Biochemist: How does a small helical protein grip a surface that mixes charged side chains, exposed backbone and scattered hydrophobic patches, when every polar group it buries gives up water?

The target is large ribosomal subunit protein uL5 from Solidesulfovibrio magneticus: MTRLEQIYAEKVAPELKKEFGYTSSMQIPRLSFVSLNMGLGEASNNNKLIEEAVVELTAIAGQKAVITRARKSIAAFKLREGMPVGCRVTLRRDRMWDYLDKLMNFALPRVRDFRGVPDRGFDGRGNFTLGIREHSIFPEINVDRVEHVKGMNVTIVTTATADKEGKMLLDLLGMPFKK

The starting minibinder is: QDDLKMLVYSRFQVAQDEHEERGLDIKALVKAAKNGAVLELGGEDDPELREEIRSLFQELLEEYEEEEEENQ

Predicted structure:
């Protein structure tokens, strides 16, 4: 059992049950998965940069990332069906827990002028999306070898049914929300 | 500007994928993705960029909703 999953089981889940008065252990909010994605932008026209993004996201995630491609042509966005637009990876179980531990405790503290994570990324159903300006905050990324610094989004999907529950889950796990 | 459109599209498409795979509310997912993109792309301190990002997400959402109506 990973460090963060053990903290969830021993401390976070009991505290959530106490705070919200759940009567069944199945009601207690859990993490379902974490979805990571990076957009390519103009780099989508360069196979070297596409491969670089996939390699970097794979290293960050600990699981092979896949290229995402435009679902349809959209003239206003200069997109053609099948054109690479980004890469993504979905993490579950131990890989999810290990990634979140790294994100909250090692990567986020390296954000320039970090003042806490704003809580406006909740979707109304207890899921949360965080935007990261520079993927180089992750230790797997060697800034000396990075030709192009990339942004990324992290979506944390939970079994919570309300944002208040989802926020307390993440807060107790160590997500450094703004005070 | 073309770089920004492609970046926004990639974030919108992830929201669309989550909607289709898990039945989550597309408007809620787009709202979360938009807020994430504003943070990712430096829009907190740049009102013009923030508004452009919002406008691009709205354009994509309108296109998606038109497609849904045509497919009825």
């Amino acid at each position: 059992m990973t460090r963060l999953e053990q903290i969830y089981a021993e401390k976070v889940a009991p505290e959530l049950k106490k705070e919200f008065g759940y009567t069944s252990s199945m009601q207690i909010p859990r993490l379902s998965f974490v979805s990571l994605n990076m957009g390519l932008g103009e780099a989508s026209n360069n196979n070297k940069l596409i491969e670089e993004a996939v390699v970097e996201l794979t290293a960050i995630a600990g699981q092979k990332a896949v290229i995402t491609r435009a679902r349809k042509s959209i003239a206003a966005f200069k997109l053609r069906e099948g054109m690479p637009v980004g890469c993504r990876v979905t993490l579950r179980r131990d890989r999810m827990w290990d990634y979140l531990d790294k994100l909250m405790n090692f990567a986020l503290p390296r954000v320039r002028d970090f003042r806490g994570v704003p809580d406006r990324g909740f979707d109304g159903r207890g899921n949360f999306t965080l935007g990261i300006r520079e993927h180089s905050i992750f230790p797997e990324i060697n800034v000396d070898r990075v030709e192009h610094v990339k942004g990324m989004n992290v979506t944390i999907v939970t079994t919570a049914t309300a944002d208040k529950e989802g926020k307390m889950l993440l807060d107790l796990l160590g997500m450094p929300f703004k005070k | 500007q073309d770089d920004l459109k492609m970046l926004v599209y990639s974030r919108f498409q992830v929201a669309q994928d989550e909607h289709e795979e898990r039945g989550l509310d597309i408007k809620a997912l787009v709202k979360a993705a938009k807020n994430g993109a504003v943070l990712e792309l430096g829009g907190e301190d740049d009102p013009e960029l923030r508004e452009e990002i919002r406008s691009l997400f709205q354009e994509l959402l309108e296109e998606y909703e038109e497609e849904e109506e045509e497919n009825q």

Structural biologist: All the structures and binding outcomes here are computational predictions, not assay results. Each mutant is compared with the baseline, the best design so far.

Biochemist: What's the effect of changing binder aspartate 17 to tryptophan, alanine 28 to lysine and glutamate 40 to valine?

Structural biologist: Negative, by prediction, so the baseline stays. In helix 1, Trp17 rests on target Arg88 but forfeits aspartate's salt bridges to it and target Arg71. In helix 2, Lys28 brings positive charge near target Arg125, and Val40 loses a hydrogen bond to the backbone of target Met152. Poorer charge matching is a plausible cause.

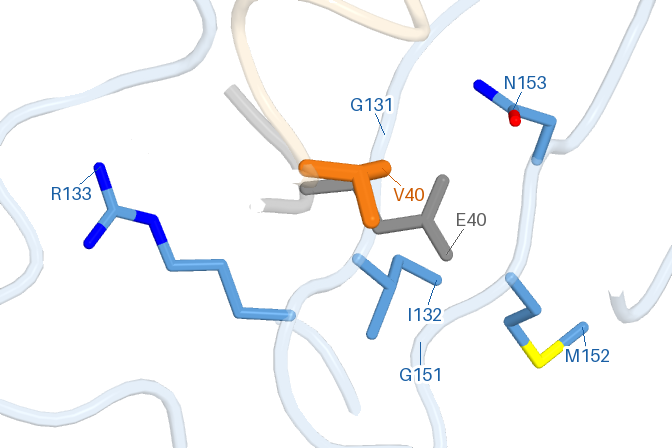
Glutamate 40 to valine near target Gly131, Gly151 and Met152, with the old side chain gray, the new orange and target residues blue. Only one of the repeated predictions is pictured each time, with dashes for its possible hydrogen bonds; only those that persist from model to model count as bonds in the text.

Biochemist: True or false: asparagine 35 to tyrosine, glutamate 40 to alanine and glutamate 44 to aspartate would outperform the baseline.

Structural biologist: True, predicted binding improves, and this becomes the baseline. In helix 2, Tyr35 trades a hydrogen bond to target Arg120's backbone for packing across target Arg120 and Gly121. Little Ala40 still meets target Gly131 and Gly151, while loop residue Asp44 loses the salt bridge to target Arg120. No substitution can take sole credit.

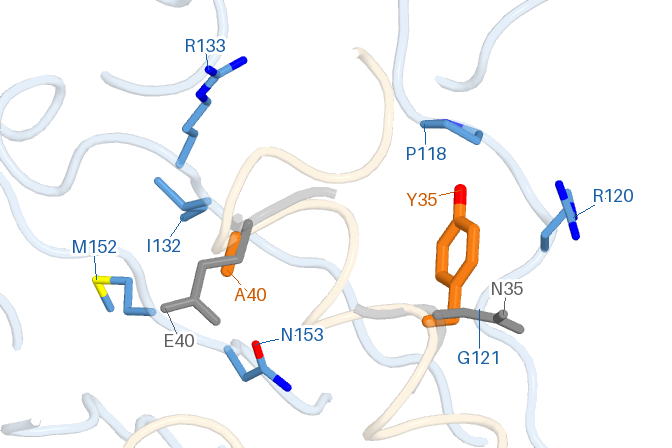
Glutamate 40 to alanine and asparagine 35 to tyrosine, with target Arg120, Gly121 and Met152.

Biochemist: Would serine 10 to asparagine, arginine 11 to methionine and alanine 40 to isoleucine be a gain or a loss?

Structural biologist: A predicted loss, so none is kept. In helix 1, Asn10 adds hydrogen bonds to target Asn37 and Met38, but Met11 surrenders those to target Gly151 and Asn153. Ile40 reaches further, to target Met152 and Asn153, while binder Gln13 loses its bonds to the target backbone. The added bulk may shift how the binder sits.

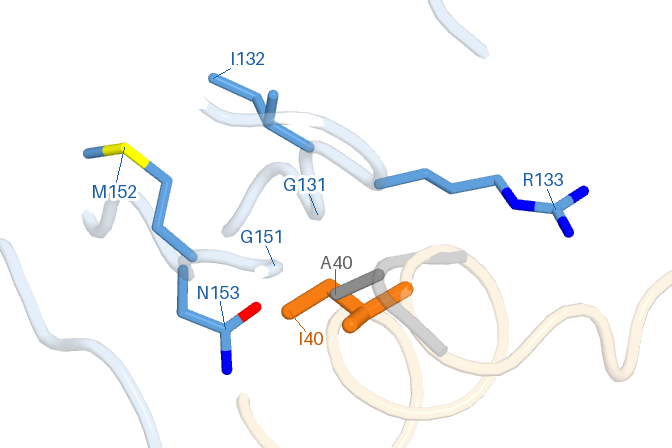
Alanine 40 to isoleucine, with target Gly131, Met152 and Asn153.

Biochemist: What's the effect of leucine 7 to alanine, serine 10 to asparagine and tyrosine 35 to asparagine?

Structural biologist: Negative in the model; the baseline holds. Leu7 in helix 1 covers target Gly39, Leu40 and Gly41, whereas alanine reaches only the first. Asn35 swaps the ring's packing for a bond to target Arg120's backbone. Lost packing may outweigh binder Asn10's new hydrogen bonds.

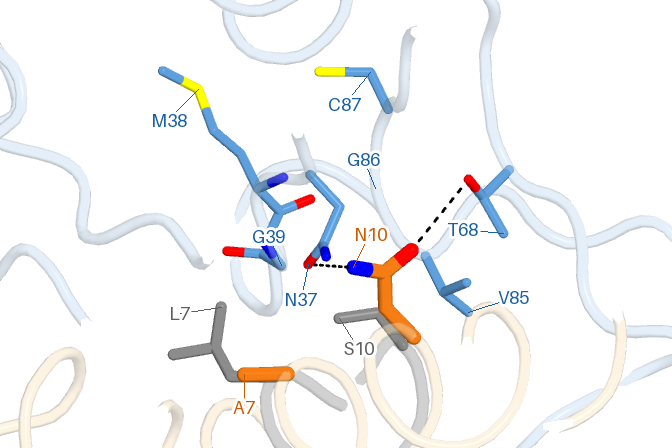
Serine 10 to asparagine and leucine 7 to alanine, with target Asn37, Gly39 and Thr68.

Biochemist: True or false: methionine 6 to asparagine, leucine 24 to tryptophan and glycine 42 to glutamate would outperform the baseline.

Structural biologist: False, it is predicted to do far worse and is dropped. In the baseline, binder Met6 lies against target Gly41, Glu42 and Leu79, and loop residues Leu24 and Gly42 sit by target Arg125 and Arg133 respectively. The mutant cannot be placed reliably, so contacts cannot tell us why.

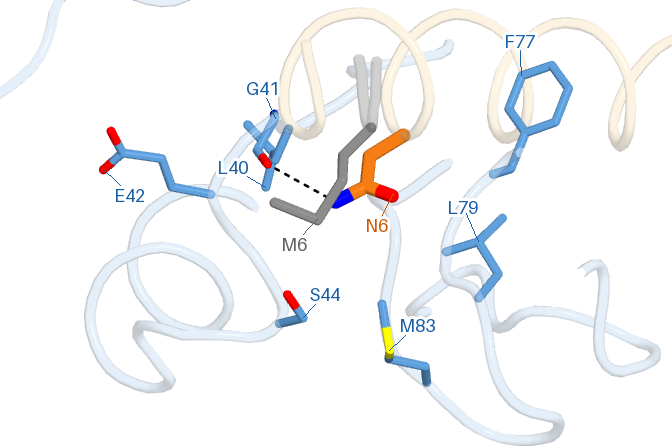
Methionine 6 to asparagine, with target Gly41, Glu42 and Leu79.

Biochemist: Gain or loss: aspartate 17 to tryptophan, glutamate 18 to leucine and glycine 36 to leucine?

Structural biologist: A large predicted loss, also discarded. Leu18 gains packing against target Phe33 and Thr155, and Leu36 against target Gly121, Thr129 and Leu130, where the old residues made little contact. But Trp17 again removes the salt bridges to target Arg71 and Arg88, suggesting that those arginines want a carboxylate.

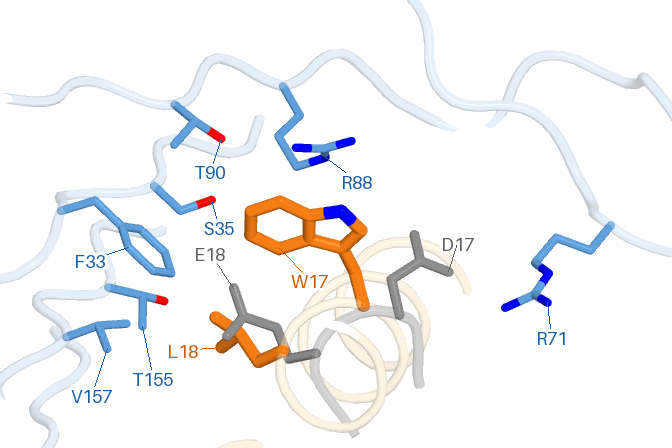
Aspartate 17 to tryptophan and glutamate 18 to leucine, with target Phe33, Arg71 and Arg88.

Biochemist: What's the effect of methionine 6 to isoleucine, arginine 11 to leucine and leucine 39 to glutamate?

Structural biologist: Neutral, as computed, so nothing changes. Glu39 in helix 2 keeps leucine's contact with target Gly131, bonds to its backbone and pairs with target Arg120. Leu11 loses arginine's hydrogen bonds, and Ile6 shifts from target Leu79 toward target Val85. Gains and losses may cancel.

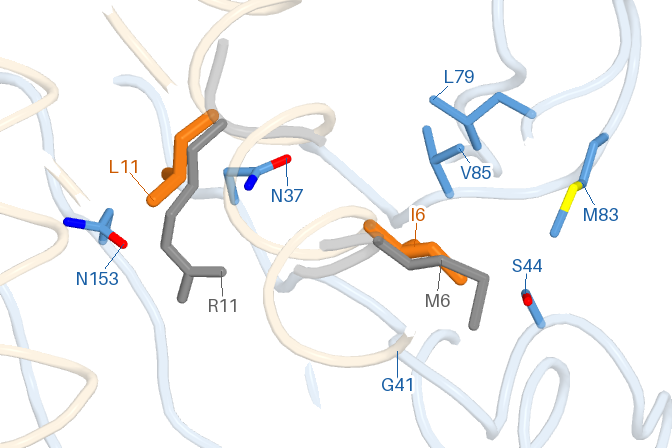
Methionine 6 to isoleucine and arginine 11 to leucine, with target Leu79, Val85 and Asn153.

Biochemist: True or false: serine 10 to asparagine, arginine 11 to methionine and leucine 39 to glutamate would beat the baseline.

Structural biologist: True in the prediction, and all three carry forward. Where serine only leaned on target Val85, Asn10 also hydrogen-bonds to target Asn37 and Thr68. Met11 stays against target Asn153, and Glu39 again engages target Arg120 and Gly131. The same Asn10 and Met11 fared worse alongside Ile40, so their value seems to depend on context.

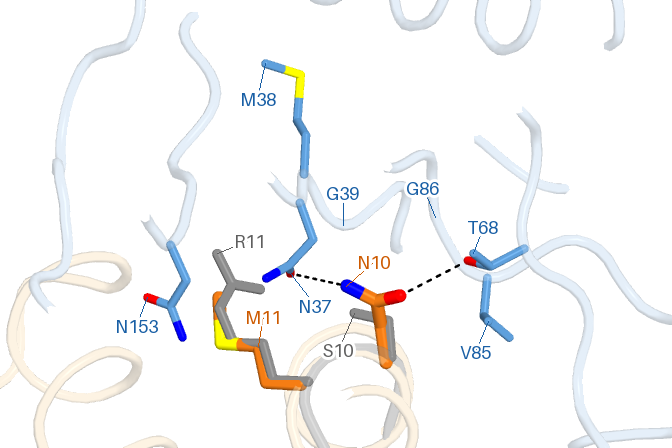
Serine 10 to asparagine and arginine 11 to methionine, with target Asn37, Thr68 and Asn153.

Biochemist: Would aspartate 3 to alanine, alanine 28 to leucine and leucine 29 to isoleucine be a gain or a loss?

Structural biologist: Neither, by prediction, and the baseline stands. Ala3 in helix 1 removes a like charge beside target Glu42 but also a bond to its backbone, perhaps an even trade. In helix 2, Leu28 only grazes target Asp123, and Ile29 has no lasting target contact.

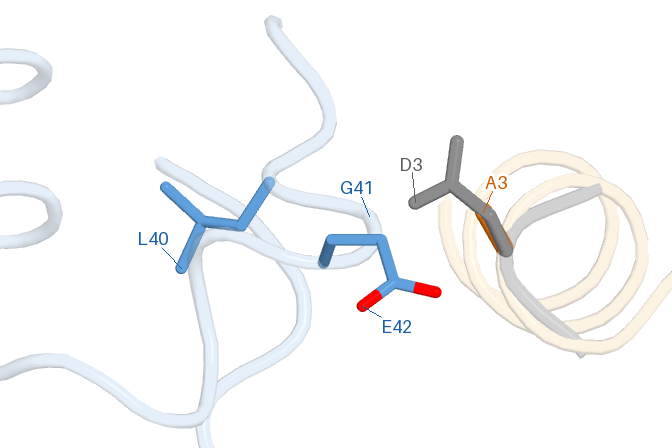
Aspartate 3 to alanine, with target Gly41 and Glu42.

Biochemist: What's the effect of methionine 6 to histidine, tyrosine 35 to aspartate and glutamate 67 to lysine?

Structural biologist: Neutral in the model, so none is adopted. His6 hydrogen-bonds to the backbone of target Phe77 and Lys78. That may offset Asp35 losing contact with target Gly121, and Lys67 in helix 3 turning a salt bridge with target Lys72 into a meeting of like charges.

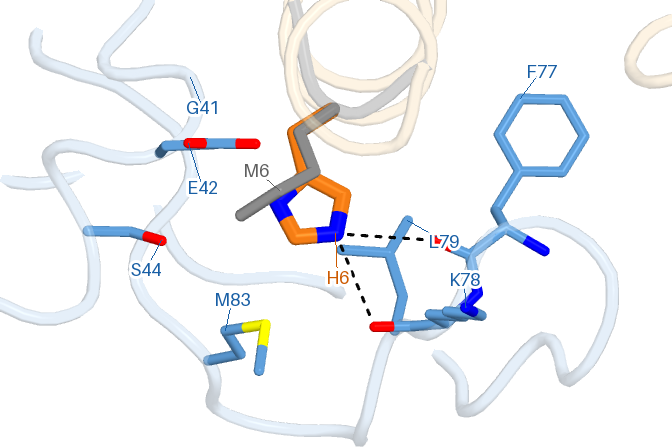
Methionine 6 to histidine, with target Phe77, Lys78 and Leu79.

Biochemist: True or false: tyrosine 35 to asparagine, glycine 36 to alanine and glutamate 63 to alanine would outperform the baseline.

Structural biologist: False, they are expected to tie, and the baseline remains. Asn35 exchanges contact with target Gly121 for a bond to target Arg120's backbone, and Ala36's methyl meets target Thr129 and Leu130. Binder Glu63 only brushes the target here, so removing it probably costs little.

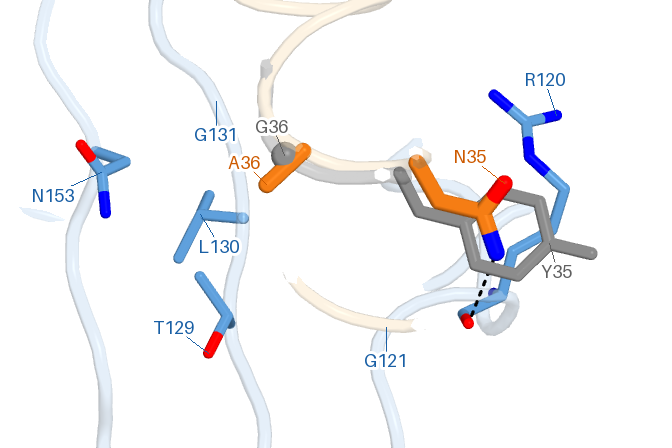
Glycine 36 to alanine and tyrosine 35 to asparagine, with target Arg120, Thr129 and Leu130.

Biochemist: Gain or loss: arginine 22 to methionine, alanine 32 to histidine and glutamate 63 to tryptophan?

Structural biologist: A computed loss, not kept. Met22 preserves arginine's packing, His32 extends beyond target Asp123 to bond with target Thr129, and Trp63 covers target Lys72 and Ile74. Those contacts don't explain it, though elsewhere binder Glu67 loses its salt bridge and binder Asn10 its bond to target Thr68.

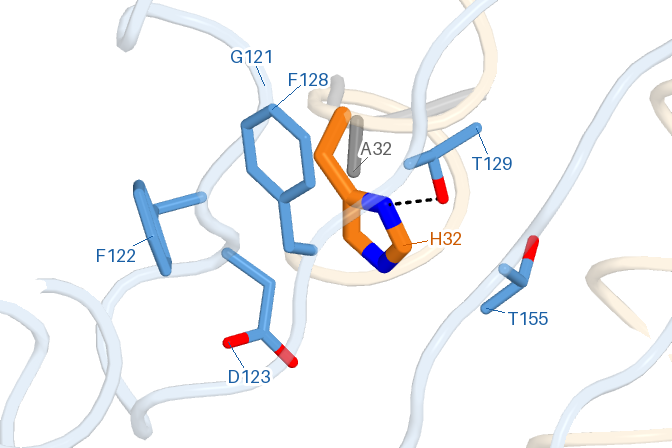
Alanine 32 to histidine, with target Phe122, Asp123 and Thr129.

Biochemist: What's the effect of aspartate 3 to glutamate, glutamine 13 to tryptophan and glutamate 39 to serine?

Structural biologist: Negative, as predicted binding falls; the baseline stays. Glu3 behaves like aspartate. Trp13 spreads onto target Thr68 and Arg88 but loses the bond to target Arg71's backbone. Short, neutral Ser39 gives up the salt bridge to target Arg120 and the bond to target Gly131. Extra surface seems not to repay those polar interactions.

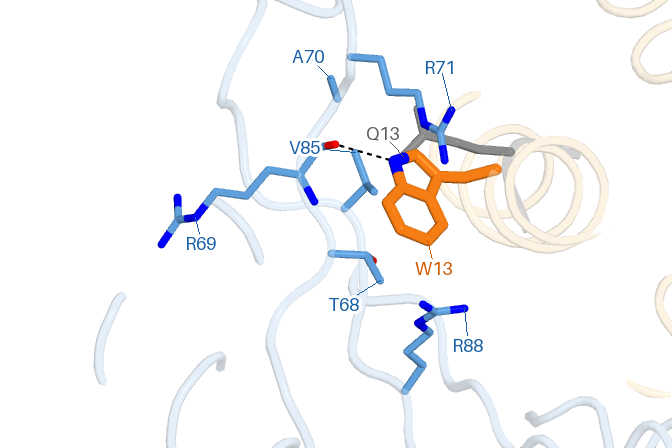
Glutamine 13 to tryptophan, with target Thr68, Arg71 and Arg88.

Biochemist: True or false: aspartate 3 to alanine, leucine 29 to isoleucine and alanine 37 to glutamine would outperform the baseline.

Structural biologist: True, by prediction, making it the new baseline. In helix 2, Gln37 hydrogen-bonds to target Asn153 through side chain and backbone, where alanine hardly reached. Ala3 again removes the charge beside target Glu42, and Ile29 stays marginal. Those two earlier gave a tie, which points to Gln37, although that mutant also carried Leu28.

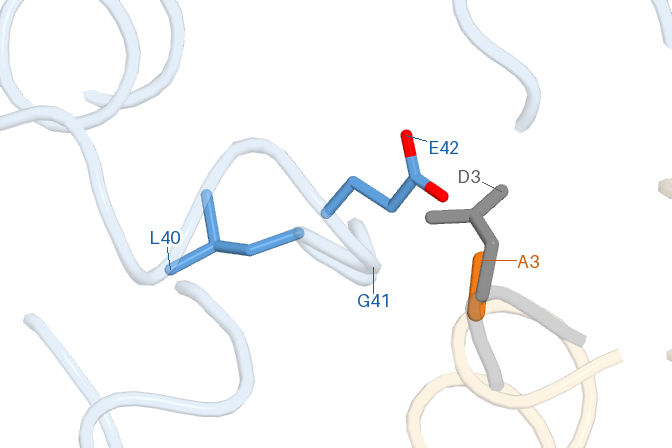
Aspartate 3 to alanine, with target Leu40, Gly41 and Glu42.

Biochemist: Would lysine 5 to leucine, methionine 6 to isoleucine and isoleucine 29 to leucine be a gain or a loss?

Structural biologist: A modelled loss, so they are dropped. Leu5 in helix 1 still touches target Phe77 but lacks lysine's hydrogen bond to target Ala76's backbone. Ile6 leaves target Leu79 for target Met83 and Val85, and Leu29 meets target Asp123. Binder Asp17 also loses its bridge to target Arg88, so missing polar contacts may be responsible.

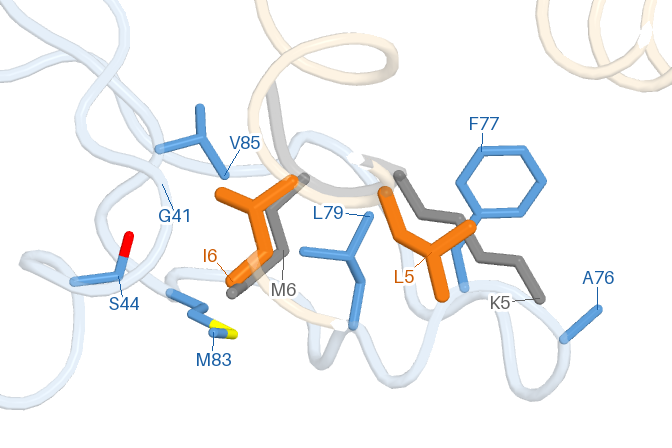
Methionine 6 to isoleucine and lysine 5 to leucine, with target Ala76, Phe77 and Leu79.

Biochemist: What's the effect of aspartate 2 to glutamate, lysine 5 to valine and tyrosine 35 to glutamate?

Structural biologist: Slightly negative in the prediction; the baseline holds. Glu2 keeps the salt bridge to target Lys78 but approaches target Glu42's like charge, and Val5 loses the bond to target Ala76. Glu35's new salt bridge with target Arg120 may partly compensate.

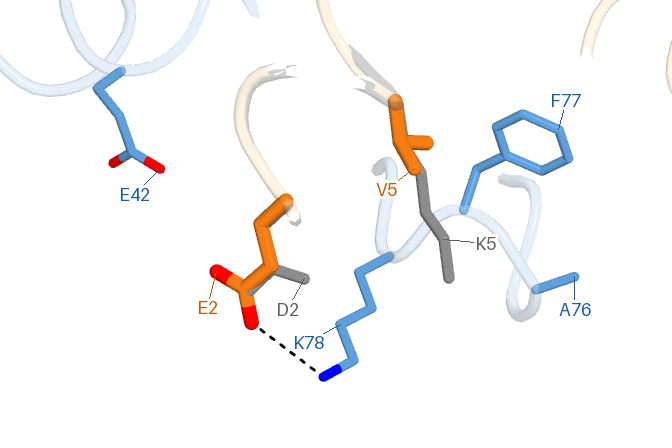
Aspartate 2 to glutamate and lysine 5 to valine, with target Glu42, Ala76 and Lys78.

Biochemist: Which design is best overall?

Structural biologist: The mutant that introduces Gln37. It has a confidently modelled interface and is predicted to bind far better than the start.

Its sequence is: QDALKMLVYNMFQVAQDEHEERGLDIKAIVKAAKYGQVEALGGDDDPELREEIRSLFQELLEEYEEEEEENQ

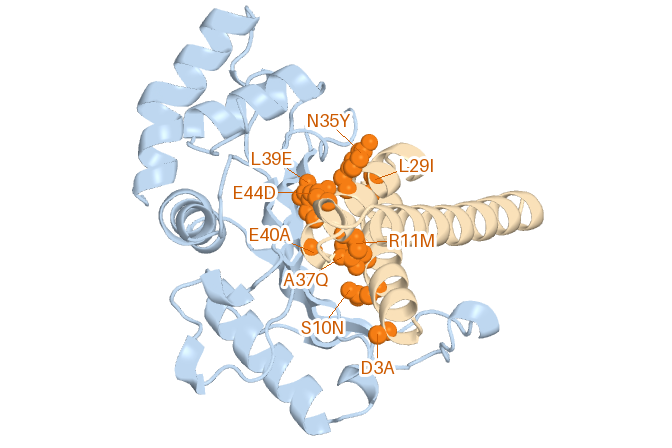
The whole final complex, target pale blue and binder pale orange, with side chains that differ from the start as orange spheres.

Biochemist: So what does this target want from a binder?

Structural biologist: On binder helix 1, the predictions favor a carboxylate at 17 for target Arg71 and Arg88, hydrogen-bonding amides at 10 and 13, and lysine at 5 for the backbone of target Ala76. Positions 6 and 7 suit side chains long enough to cover the stretch around target Gly41, with some latitude at 6.

On helix 2, they favor glutamine at 37 for target Asn153, glutamate at 39 for target Gly131's backbone, and a small residue at 40, while 35 tolerates alternatives to tyrosine. Helix 3 supplies leucines against target Phe77 and glutamates for target Lys72.

Because the substitutions come in groups, these preferences are inferences. The predictions mainly argue against trading the polar contacts at binder positions 5, 13 and 17 for hydrophobic surface.